# Designing an antibody Fv against H-NS/stpA-binding protein 2

The surface our antibody covers on H-NS/stpA-binding protein 2, from *Shimwellia*, is built from helices and neighbouring loops, with hydrophobic side chains lying among polar and charged ones. Every structure and outcome here is predicted, and nothing is measured.

Target: MLMTVLDYILKFRKINNLESLEKLFDHLNYSLTDSAEIINMYRAADHRRAELVSGGKLFDPGQVPKTIWRFVQ

Starting design: VH: QVQLVQSGAEVKKPGSSVKVSCKASGGSFSRSYFSWVRQAPGQGLEWMGGIFPIYGRANYAQKFQGRVTITADESTSTAYMELSSLRSEDTAVYYCARAQAVGLGGIGLESSSFDIWGQGTTVTVSS VL: QSALTQPASVSASPGQSITISCTGTSSNIGAFPYVSWYQQHPGKAPKLLIFDDDDRASGVSHRFSGSKSGNTASLTISGLQAEDEADYYCSSYDQYKPFVFGTGTKVTVL

The predicted pose of the binder on its target:
């Protein structure tokens, strides 16, 4: 069974700064081959970026405030 | 305003390939998700795949994996979809559609909405 | 390939209200607040009506409203008008697949 968006969110939550997050993202983006799993990973990475720019505040999936997204680089 | 303009209708023989273009104007090309959705005569909408131009990575519905190639050219703000090994059941209208990126990481899929659609490209596969 | 399930057709007279159901699963409609609805007139591209379960797209009449309960989303069209005769599709974010469409509903205005 492929890893879900939620599985990748939990994986990324072990990382507490953007620099380390982007290193893991780049590795996964290079190494993953299944297109559905790649998009799940992308969705989760963006979610974790939003959490980290919010001082590490955790959001449930779909609950990131829309105003936060303008700070995600 | 954002517009998506697609290439013209195509008539193809079985076994050949077709490549449809989708030129975007207005808005951010690299920070959007561009998707291809087809509709056979009298049928519903069927998602084929899409691309994040900022990452240069495409993703595909399992049904089309191996037959479809989706690419993007940032210099011309144009997305492309190529479908190979055409069969009569590939006769359809092919739409490109854009999901505006919500996050600056290039993933606008938390809303999963396509707010801008191209006019459609009719592909007819006849033997 | 699981599509979201919609009734094939719904009809009503002008001025009445109709509701179109869109049934998914706990991996899509039940898990995320990201149902969208599209209107498609014959020969035209789809047009976004509703996103994020219940938000109207810009310029869309307040006669269109979205709602959700459990694994089922609903589009309600109140004050039905002749121009509402069209095909309607739902869509949702999904845990395992990047995107799913509903089967489509033809609305007929009697």
């Amino acid at each position: 069974m492929l890893m879900t968006v939620l599985d990748y969110i939990l994986k990324f939550r072990k990382i507490n700064n953007l620099e380390s997050l982007e290193k893991l993202f780049d590795h996964l983006n290079y190494s993953l081959t299944d297109s559905a799993e790649i998009i799940n990973m992308y969705r989760a990475a963006d979610h974790r970026r939003a959490e980290l720019v919010s001082g590490g505040k955790l959001f449930d999936p779909g609950q990131v405030p829309k105003t936060i997204w303008r700070f995600v680089q | 305003q954002v517009q998506l303009v697609q290439s013209g209708a195509e008539v193809k023989k079985p076994g050949s390939s077709v490549k449809v273009s989708c030129k975007a104007s207005g808005g951010s090309f690299s920070r959007s998700y561009f998707s291809w959705v087809r509709q056979a005569p009298g049928q519903g909408l069927e998602w084929m795949g899409g691309i994040f131009p900022i990452y240069g990575r495409a993703n595909y519905a399992q049904k089309f994996q191996g037959r479809v190639t989706i690419t993007a050219d940032e210099s011309t703000s144009t997305a492309y979809m190529e479908l190979s090994s055409l069969r009569s059941e590939d006769t359809a209208v092919y739409y490109c559609a854009r999901a505006q990126a919500v996050g600056l990481g290039g993933i606008g899929l938390e809303s999963s909405s396509f707010d801008i659609w191209g006019q459609g490209t009719t592909v007819t596969v006849s033997s | 390939q699981s599509a979201l399930t919609q009734p094939a057709s719904v009809s009503a007279s002008p001025g009445q209200s109709i509701t179109i159901s869109c049934t998914g699963t706990s991996s899509n409609i039940g898990a995320f607040p990201y149902v969208s609805w599209y209107q498609q007139h014959p020969g035209k591209a789809p047009k976004l009506l509703i996103f994020d379960d219940d938000d109207r797209a810009s310029g869309v009449s307040h006669r269109f409203s979205g709602s959700k309960s459990g694994n089922t989303a609903s589009l309600t069209i109140s004050g039905l008008q002749a121009e509402d005769e069209a095909d309607y599709y739902c869509s949702s974010y999904d845990q395992y697949k990047p995107f799913v469409f509903g089967t489509g509903t033809k609305v007929t205005v009697l």

Numbering runs sequentially along each chain. Antibody residues are marked HC (heavy chain) or LC (light chain), and unmarked residues belong to the target.

Initially, HC CDR2 covers F25, I39 and Y42, while HC CDR3 reaches R43 and W69. LC CDR1 meets P61 and G62, LC CDR2 forms salt bridges with K66, and LC CDR3 touches T4, V5, I39 and R43.

## Variant 1: HC L109I

HC L109 rests against I39 and R43, and isoleucine moves its branch point toward the backbone. With this swap, predicted affinity roughly holds, so the starting design stays. The isoleucine touches only R43, and HC Y60 loses a backbone hydrogen bond to S35, apparently at little cost.

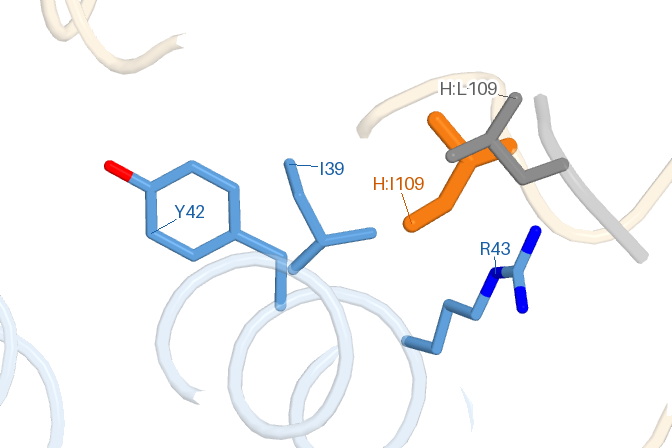
HC L109I near I39, Y42 and R43, with the old side chain gray, the new one orange and target residues blue. The close-ups each come from a single predicted structure, whose polar contacts are dashed; some don't hold up in repeat predictions, and the text doesn't count them.

## Variant 2: LC D94R and LC P98Y

Both original residues hydrogen-bond to R43 through their backbones, and the proline also touches I39. Relative to the starting design, the pair weakens the modelled association and is dropped. No reliable pose emerges, so contacts cannot explain the result.

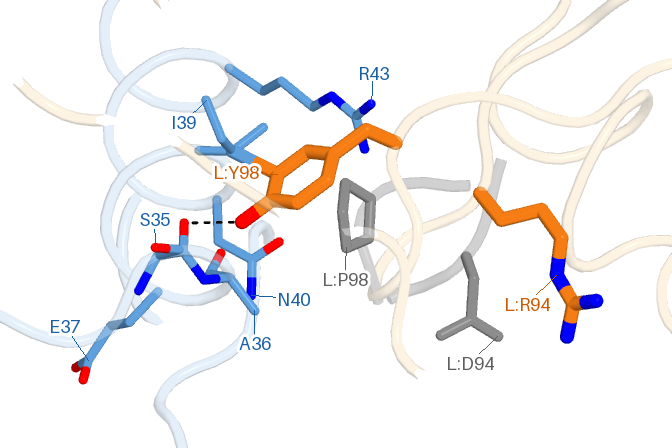
LC D94R and LC P98Y near I39, N40 and R43.

## Variant 3: HC G105A and LC Q95D

HC G105 only grazes D46 and R49, as LC Q95 does T4, V5, L6 and N40. Swapped into the starting design, these changes boost predicted binding, and both carry forward.

The alanine remains peripheral. The aspartate touches T4, hydrogen-bonds to the V5 backbone and uses its own backbone to bond to N40. LC Y93 also gains hydrogen bonds to N40. A carboxylate suits the exposed amides at the start of a helix, which may explain the gain, although neither swap is tested alone.

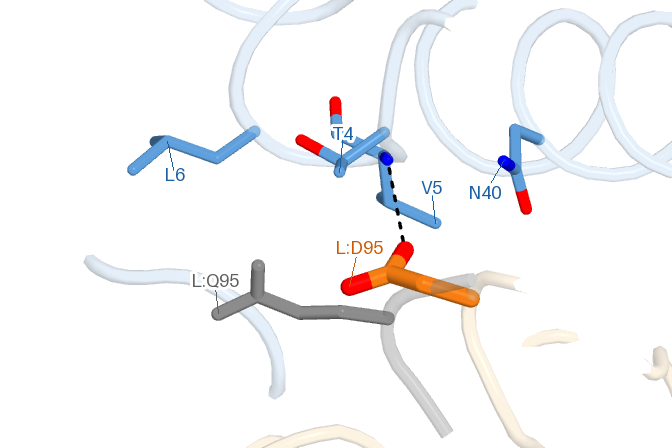
LC Q95D near T4, V5, L6 and N40.

## Variant 4: HC I107F and LC P33F

HC I107 lies against Y42, and LC P33 against G62. As a result of the swaps, computed affinity increases greatly, and both are kept.

HC F107 meets R43 and makes a backbone hydrogen bond to D46, LC F33 reaches V5, and HC L109 and LC F32 pick up P61. The rings plausibly bury more surface, but their contributions cannot be separated.

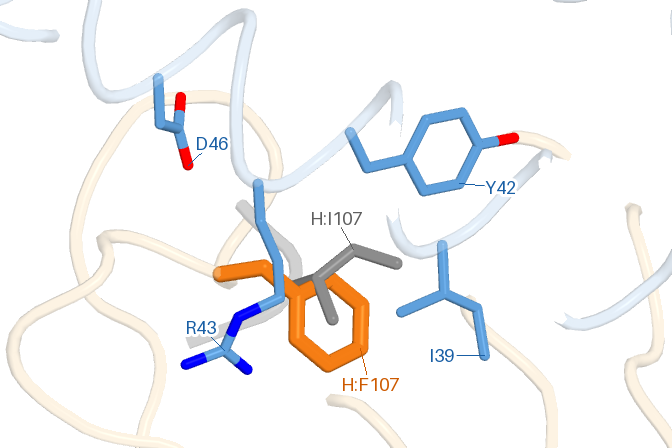
HC I107F near Y42, R43 and D46.

## Variant 5: LC D95T

LC D95 touches T4 and hydrogen-bonds to N40 and the V5 backbone. Relative to the best design so far, threonine sharply weakens the predicted association, so aspartate stays. The T4 and N40 contacts survive, but the bond to V5 disappears. A short, neutral hydroxyl group probably cannot stand in for the carboxylate.

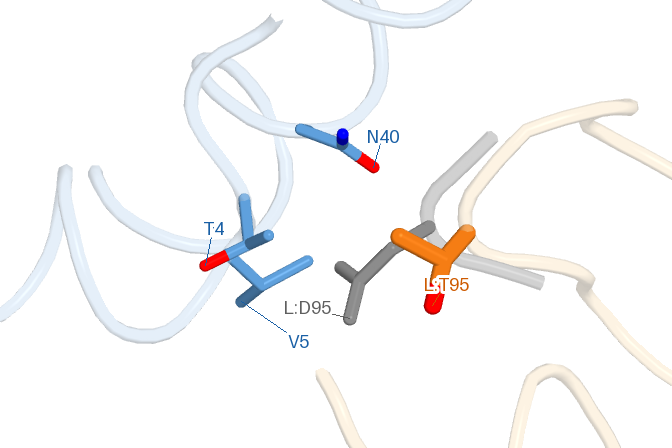
LC D95T near T4, V5 and N40.

## Variant 6: HC N59V

HC N59, a polar residue, now touches only I39. Swapped into the best design so far, valine boosts modelled binding and is retained. It nestles against S35, I38 and I39, while HC F52 gains I39 and HC R57 packs against N29. A nonpolar side chain likely matches these isoleucines better than an amide does.

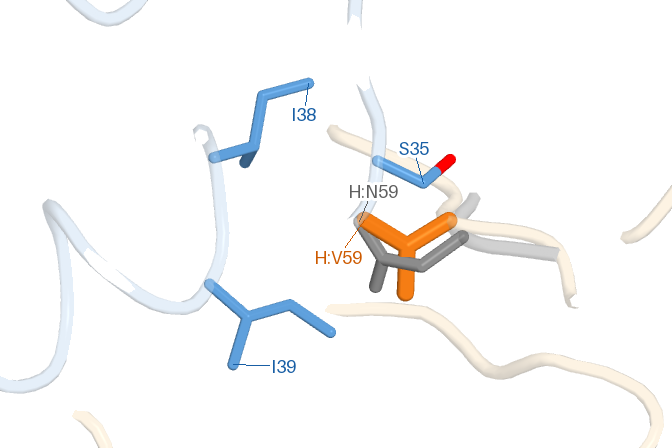
HC N59V near S35, I38 and I39.

## Variant 7: LC Y34H

LC Y34 leans on G62 and hydrogen-bonds to its backbone. As a result of the swap, predicted affinity increases, and histidine carries forward. The smaller ring keeps the hydrogen bond but loses the packing, so the contacts do not explain the gain.

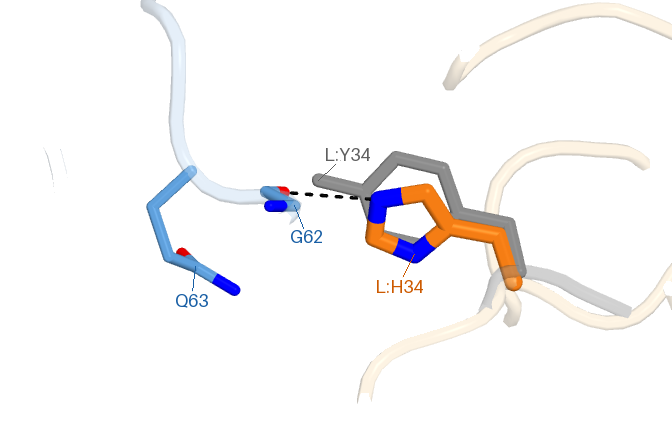
LC Y34H near G62 and Q63.

## Variant 8: HC R57D and LC F32V

HC R57 hydrogen-bonds to the backbones of N29 and L32 and lies along N29, I38 and Y42. LC F32 covers V5, L6 and P61. Relative to the best design so far, the pair weakens the computed association and is discarded.

The aspartate bonds to N29 and Y42 but loses arginine's backbone bonds and packing, and the valine scarcely reaches the target. Shortening either side chain could be responsible.

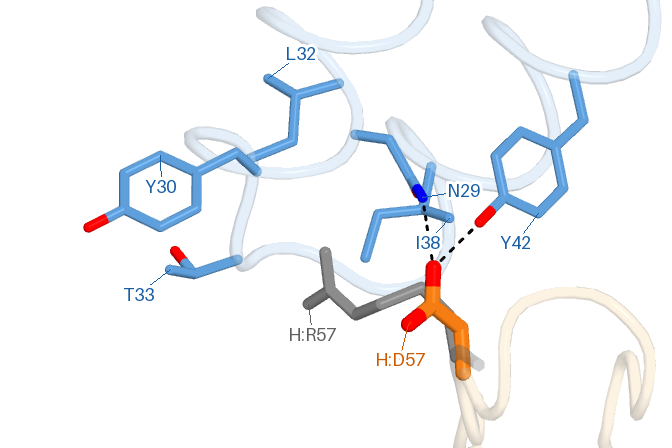
HC R57D near N29, L32, I38 and Y42.

## Variant 9: HC V59N and HC F107I

Both swaps restore starting residues. HC V59 contacts S35, I38 and I39, whereas HC F107 by now only brushes D46. Put into the best design so far, the reversions impair predicted binding, and neither is kept.

The asparagine retains only I39, and the isoleucine makes little contact. Lost packing around HC position 59 is the likelier cause, given variant 6.

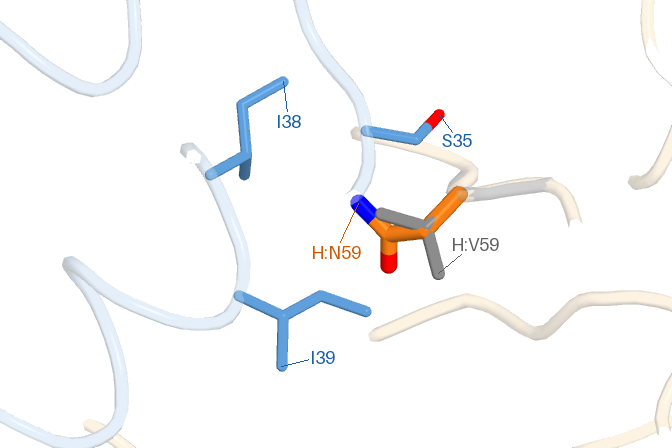
HC V59N near S35, I38 and I39.

## Variant 10: HC G103K

HC G103 skims W69, R70 and V72. As a result of the swap, modelled affinity decreases, so glycine stays. Lysine settles against W69, but LC F32 loses L6 and LC Y93 loses its hydrogen bonds to N40. The added bulk, or positive charge near R70, may shift the antibody's seating.

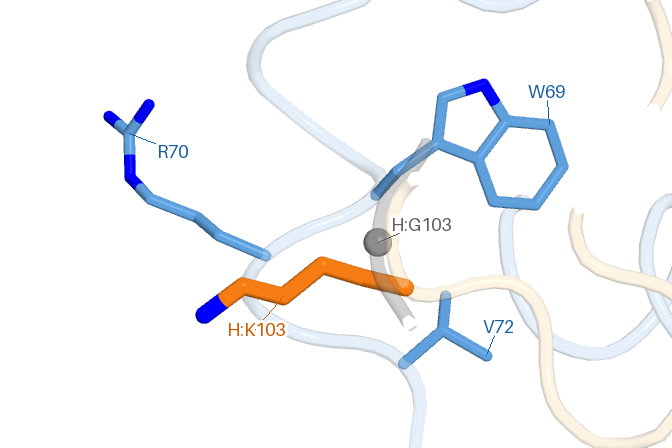
HC G103K near W69, R70 and V72.

## Variant 11: HC Y55I and HC F107L

HC Y55 sits against F25 and Y42, with a backbone hydrogen bond to N29, and HC F107 brushes D46. Relative to the best design so far, the pair leaves the predicted association about the same and is not adopted.

Both new side chains contact F25 and Y42, and the leucine backbone bonds to D46, while the bond to N29 goes. This aromatic patch seems to accept aliphatic partners too.

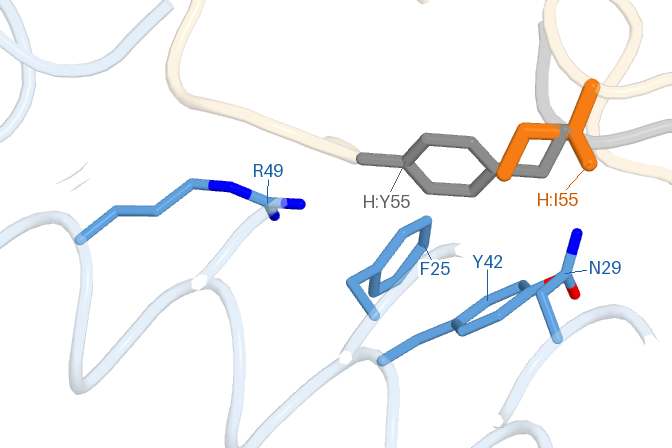
HC Y55I near F25, N29 and Y42.

## Variant 12: HC F52N and LC F32W

HC F52 covers I39 and Y42, and LC F32 covers V5, L6 and P61. Swapped into the best design so far, these changes severely impair computed binding and are rejected.

The asparagine finds no lasting contact, the tryptophan loses V5, and HC R57 slips off Y42. Removing a ring from the hydrophobic patch is a plausible cause, although the tryptophan may contribute.

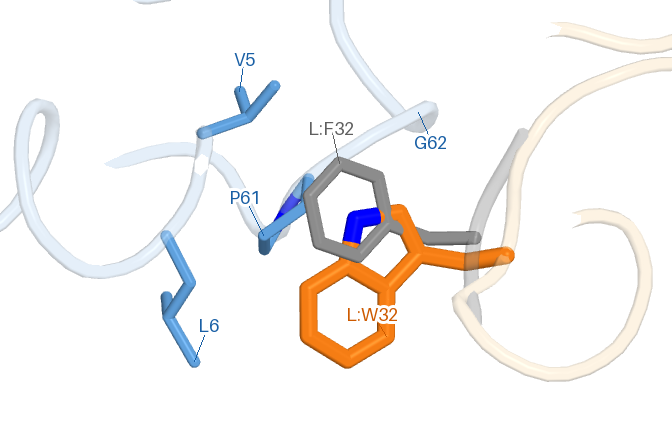
LC F32W near V5, L6 and P61.

## Variant 13: HC F107L and LC Y96W

HC F107 grazes D46, while LC Y96 rests on L2 and T4. With these swaps, predicted affinity holds roughly level, and neither carries forward. Tryptophan keeps tyrosine's partners. Leucine this time touches K66, which suggests that HC position 107 has no fixed niche.

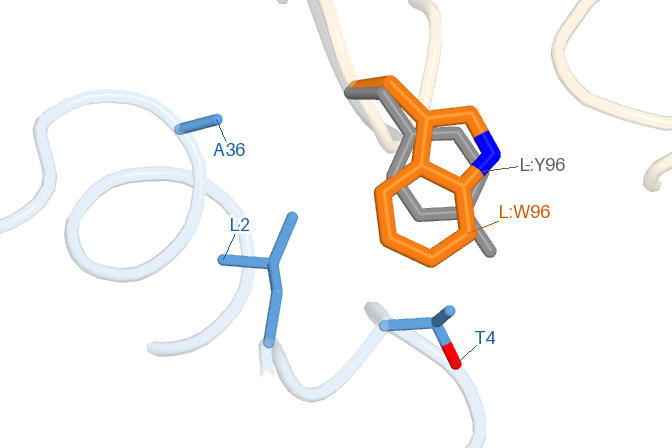
LC Y96W near L2, T4 and A36.

## Variant 14: LC Y96F

This swap removes the hydroxyl from the ring lying on L2 and T4. Relative to the best design so far, it leaves the modelled association essentially unaltered, and tyrosine stays. Phenylalanine makes the same contacts, so the hydroxyl appears dispensable.

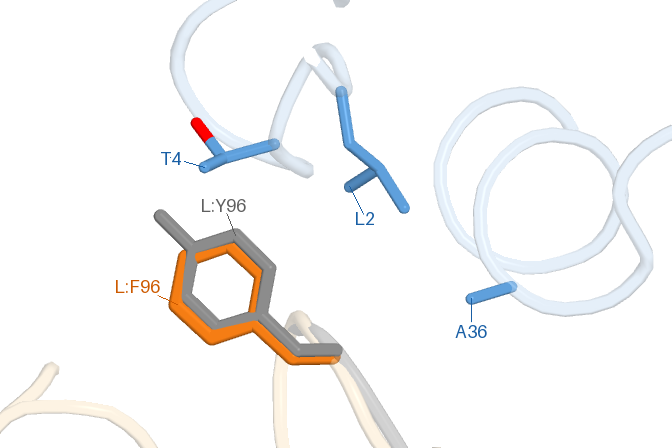
LC Y96F near L2, T4 and A36.

## Variant 15: HC L109R

HC L109 now presses against Y42 and R43, with backbone hydrogen bonds to R43 and D46. Swapped into the best design so far, arginine impairs predicted binding and is dropped.

It keeps the bond to R43 and reaches W69, but gives up leucine's other contacts. New hydrogen bonds from HC E110 apparently do not compensate. Since isoleucine is tolerated in variant 1, a hydrocarbon side chain probably sits better beside R43 than another positive charge.

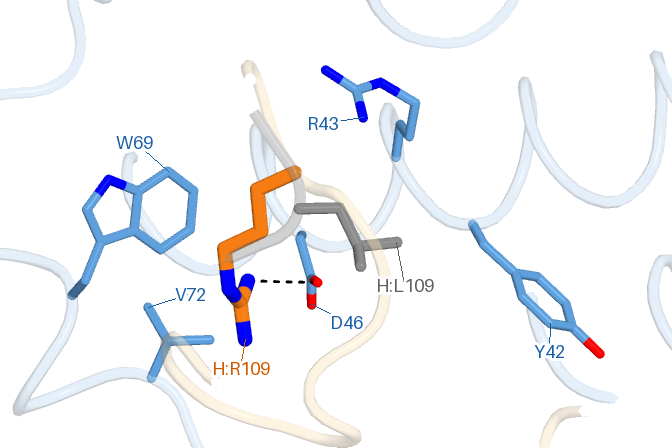
HC L109R near Y42, R43, D46 and W69.

## Variant 16: HC F52M

Methionine replaces the ring that covers I39 and Y42. As a result, computed affinity decreases, and phenylalanine stays. Methionine makes no stable contact, and neighbouring HC Y55 and HC R57 lose contacts, although HC F107 gains some. Asparagine also disengages here, so the site seems to need the ring's shape as well as its hydrophobicity.

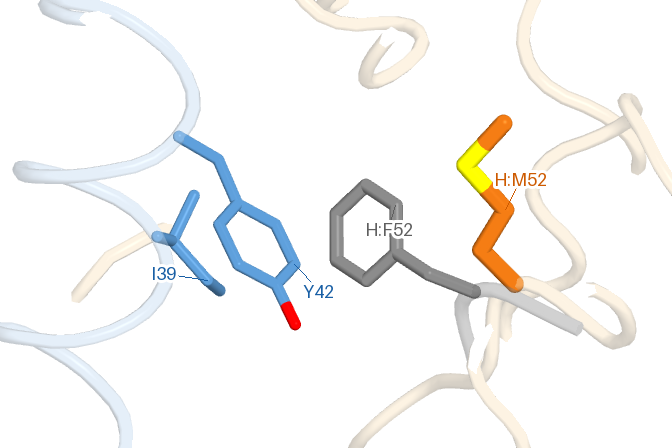
HC F52M near I39 and Y42.

## What this target wants from a binder

The best design overall is variant 7, predicted to bind far better than the start. It carries HC N59V, HC G105A, HC I107F, LC P33F, LC Y34H and LC Q95D.

Final design: VH: QVQLVQSGAEVKKPGSSVKVSCKASGGSFSRSYFSWVRQAPGQGLEWMGGIFPIYGRAVYAQKFQGRVTITADESTSTAYMELSSLRSEDTAVYYCARAQAVGLAGFGLESSSFDIWGQGTTVTVSS VL: QSALTQPASVSASPGQSITISCTGTSSNIGAFFHVSWYQQHPGKAPKLLIFDDDDRASGVSHRFSGSKSGNTASLTISGLQAEDEADYYCSSYDDYKPFVFGTGTKVTVL

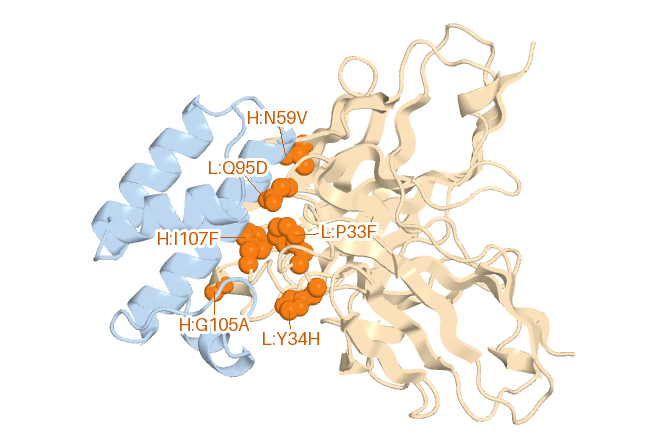
The final complex, with the target pale blue, the antibody pale orange and side chains that differ from the start as orange spheres.

The predictions favor hydrophobic cover over I38, I39 and Y42, supplied by an aromatic ring at HC 52, a compact nonpolar residue at HC 59 and an aliphatic one at HC 109. They also favor side chains that hydrogen-bond to exposed target backbone: aspartate at LC 95 for V5, and histidine at LC 34 for G62. Paired swaps give less direct support to arginine at HC 57 and phenylalanine at LC 32 and LC 33.

There appears to be room for other aromatics at LC 96 and, judging from paired swaps, for isoleucine at HC 55 and leucine at HC 107. The predictions argue against losing the HC 52 ring or the LC 95 carboxylate, placing long cationic side chains at HC 103 or HC 109, and combining LC D94R with LC P98Y.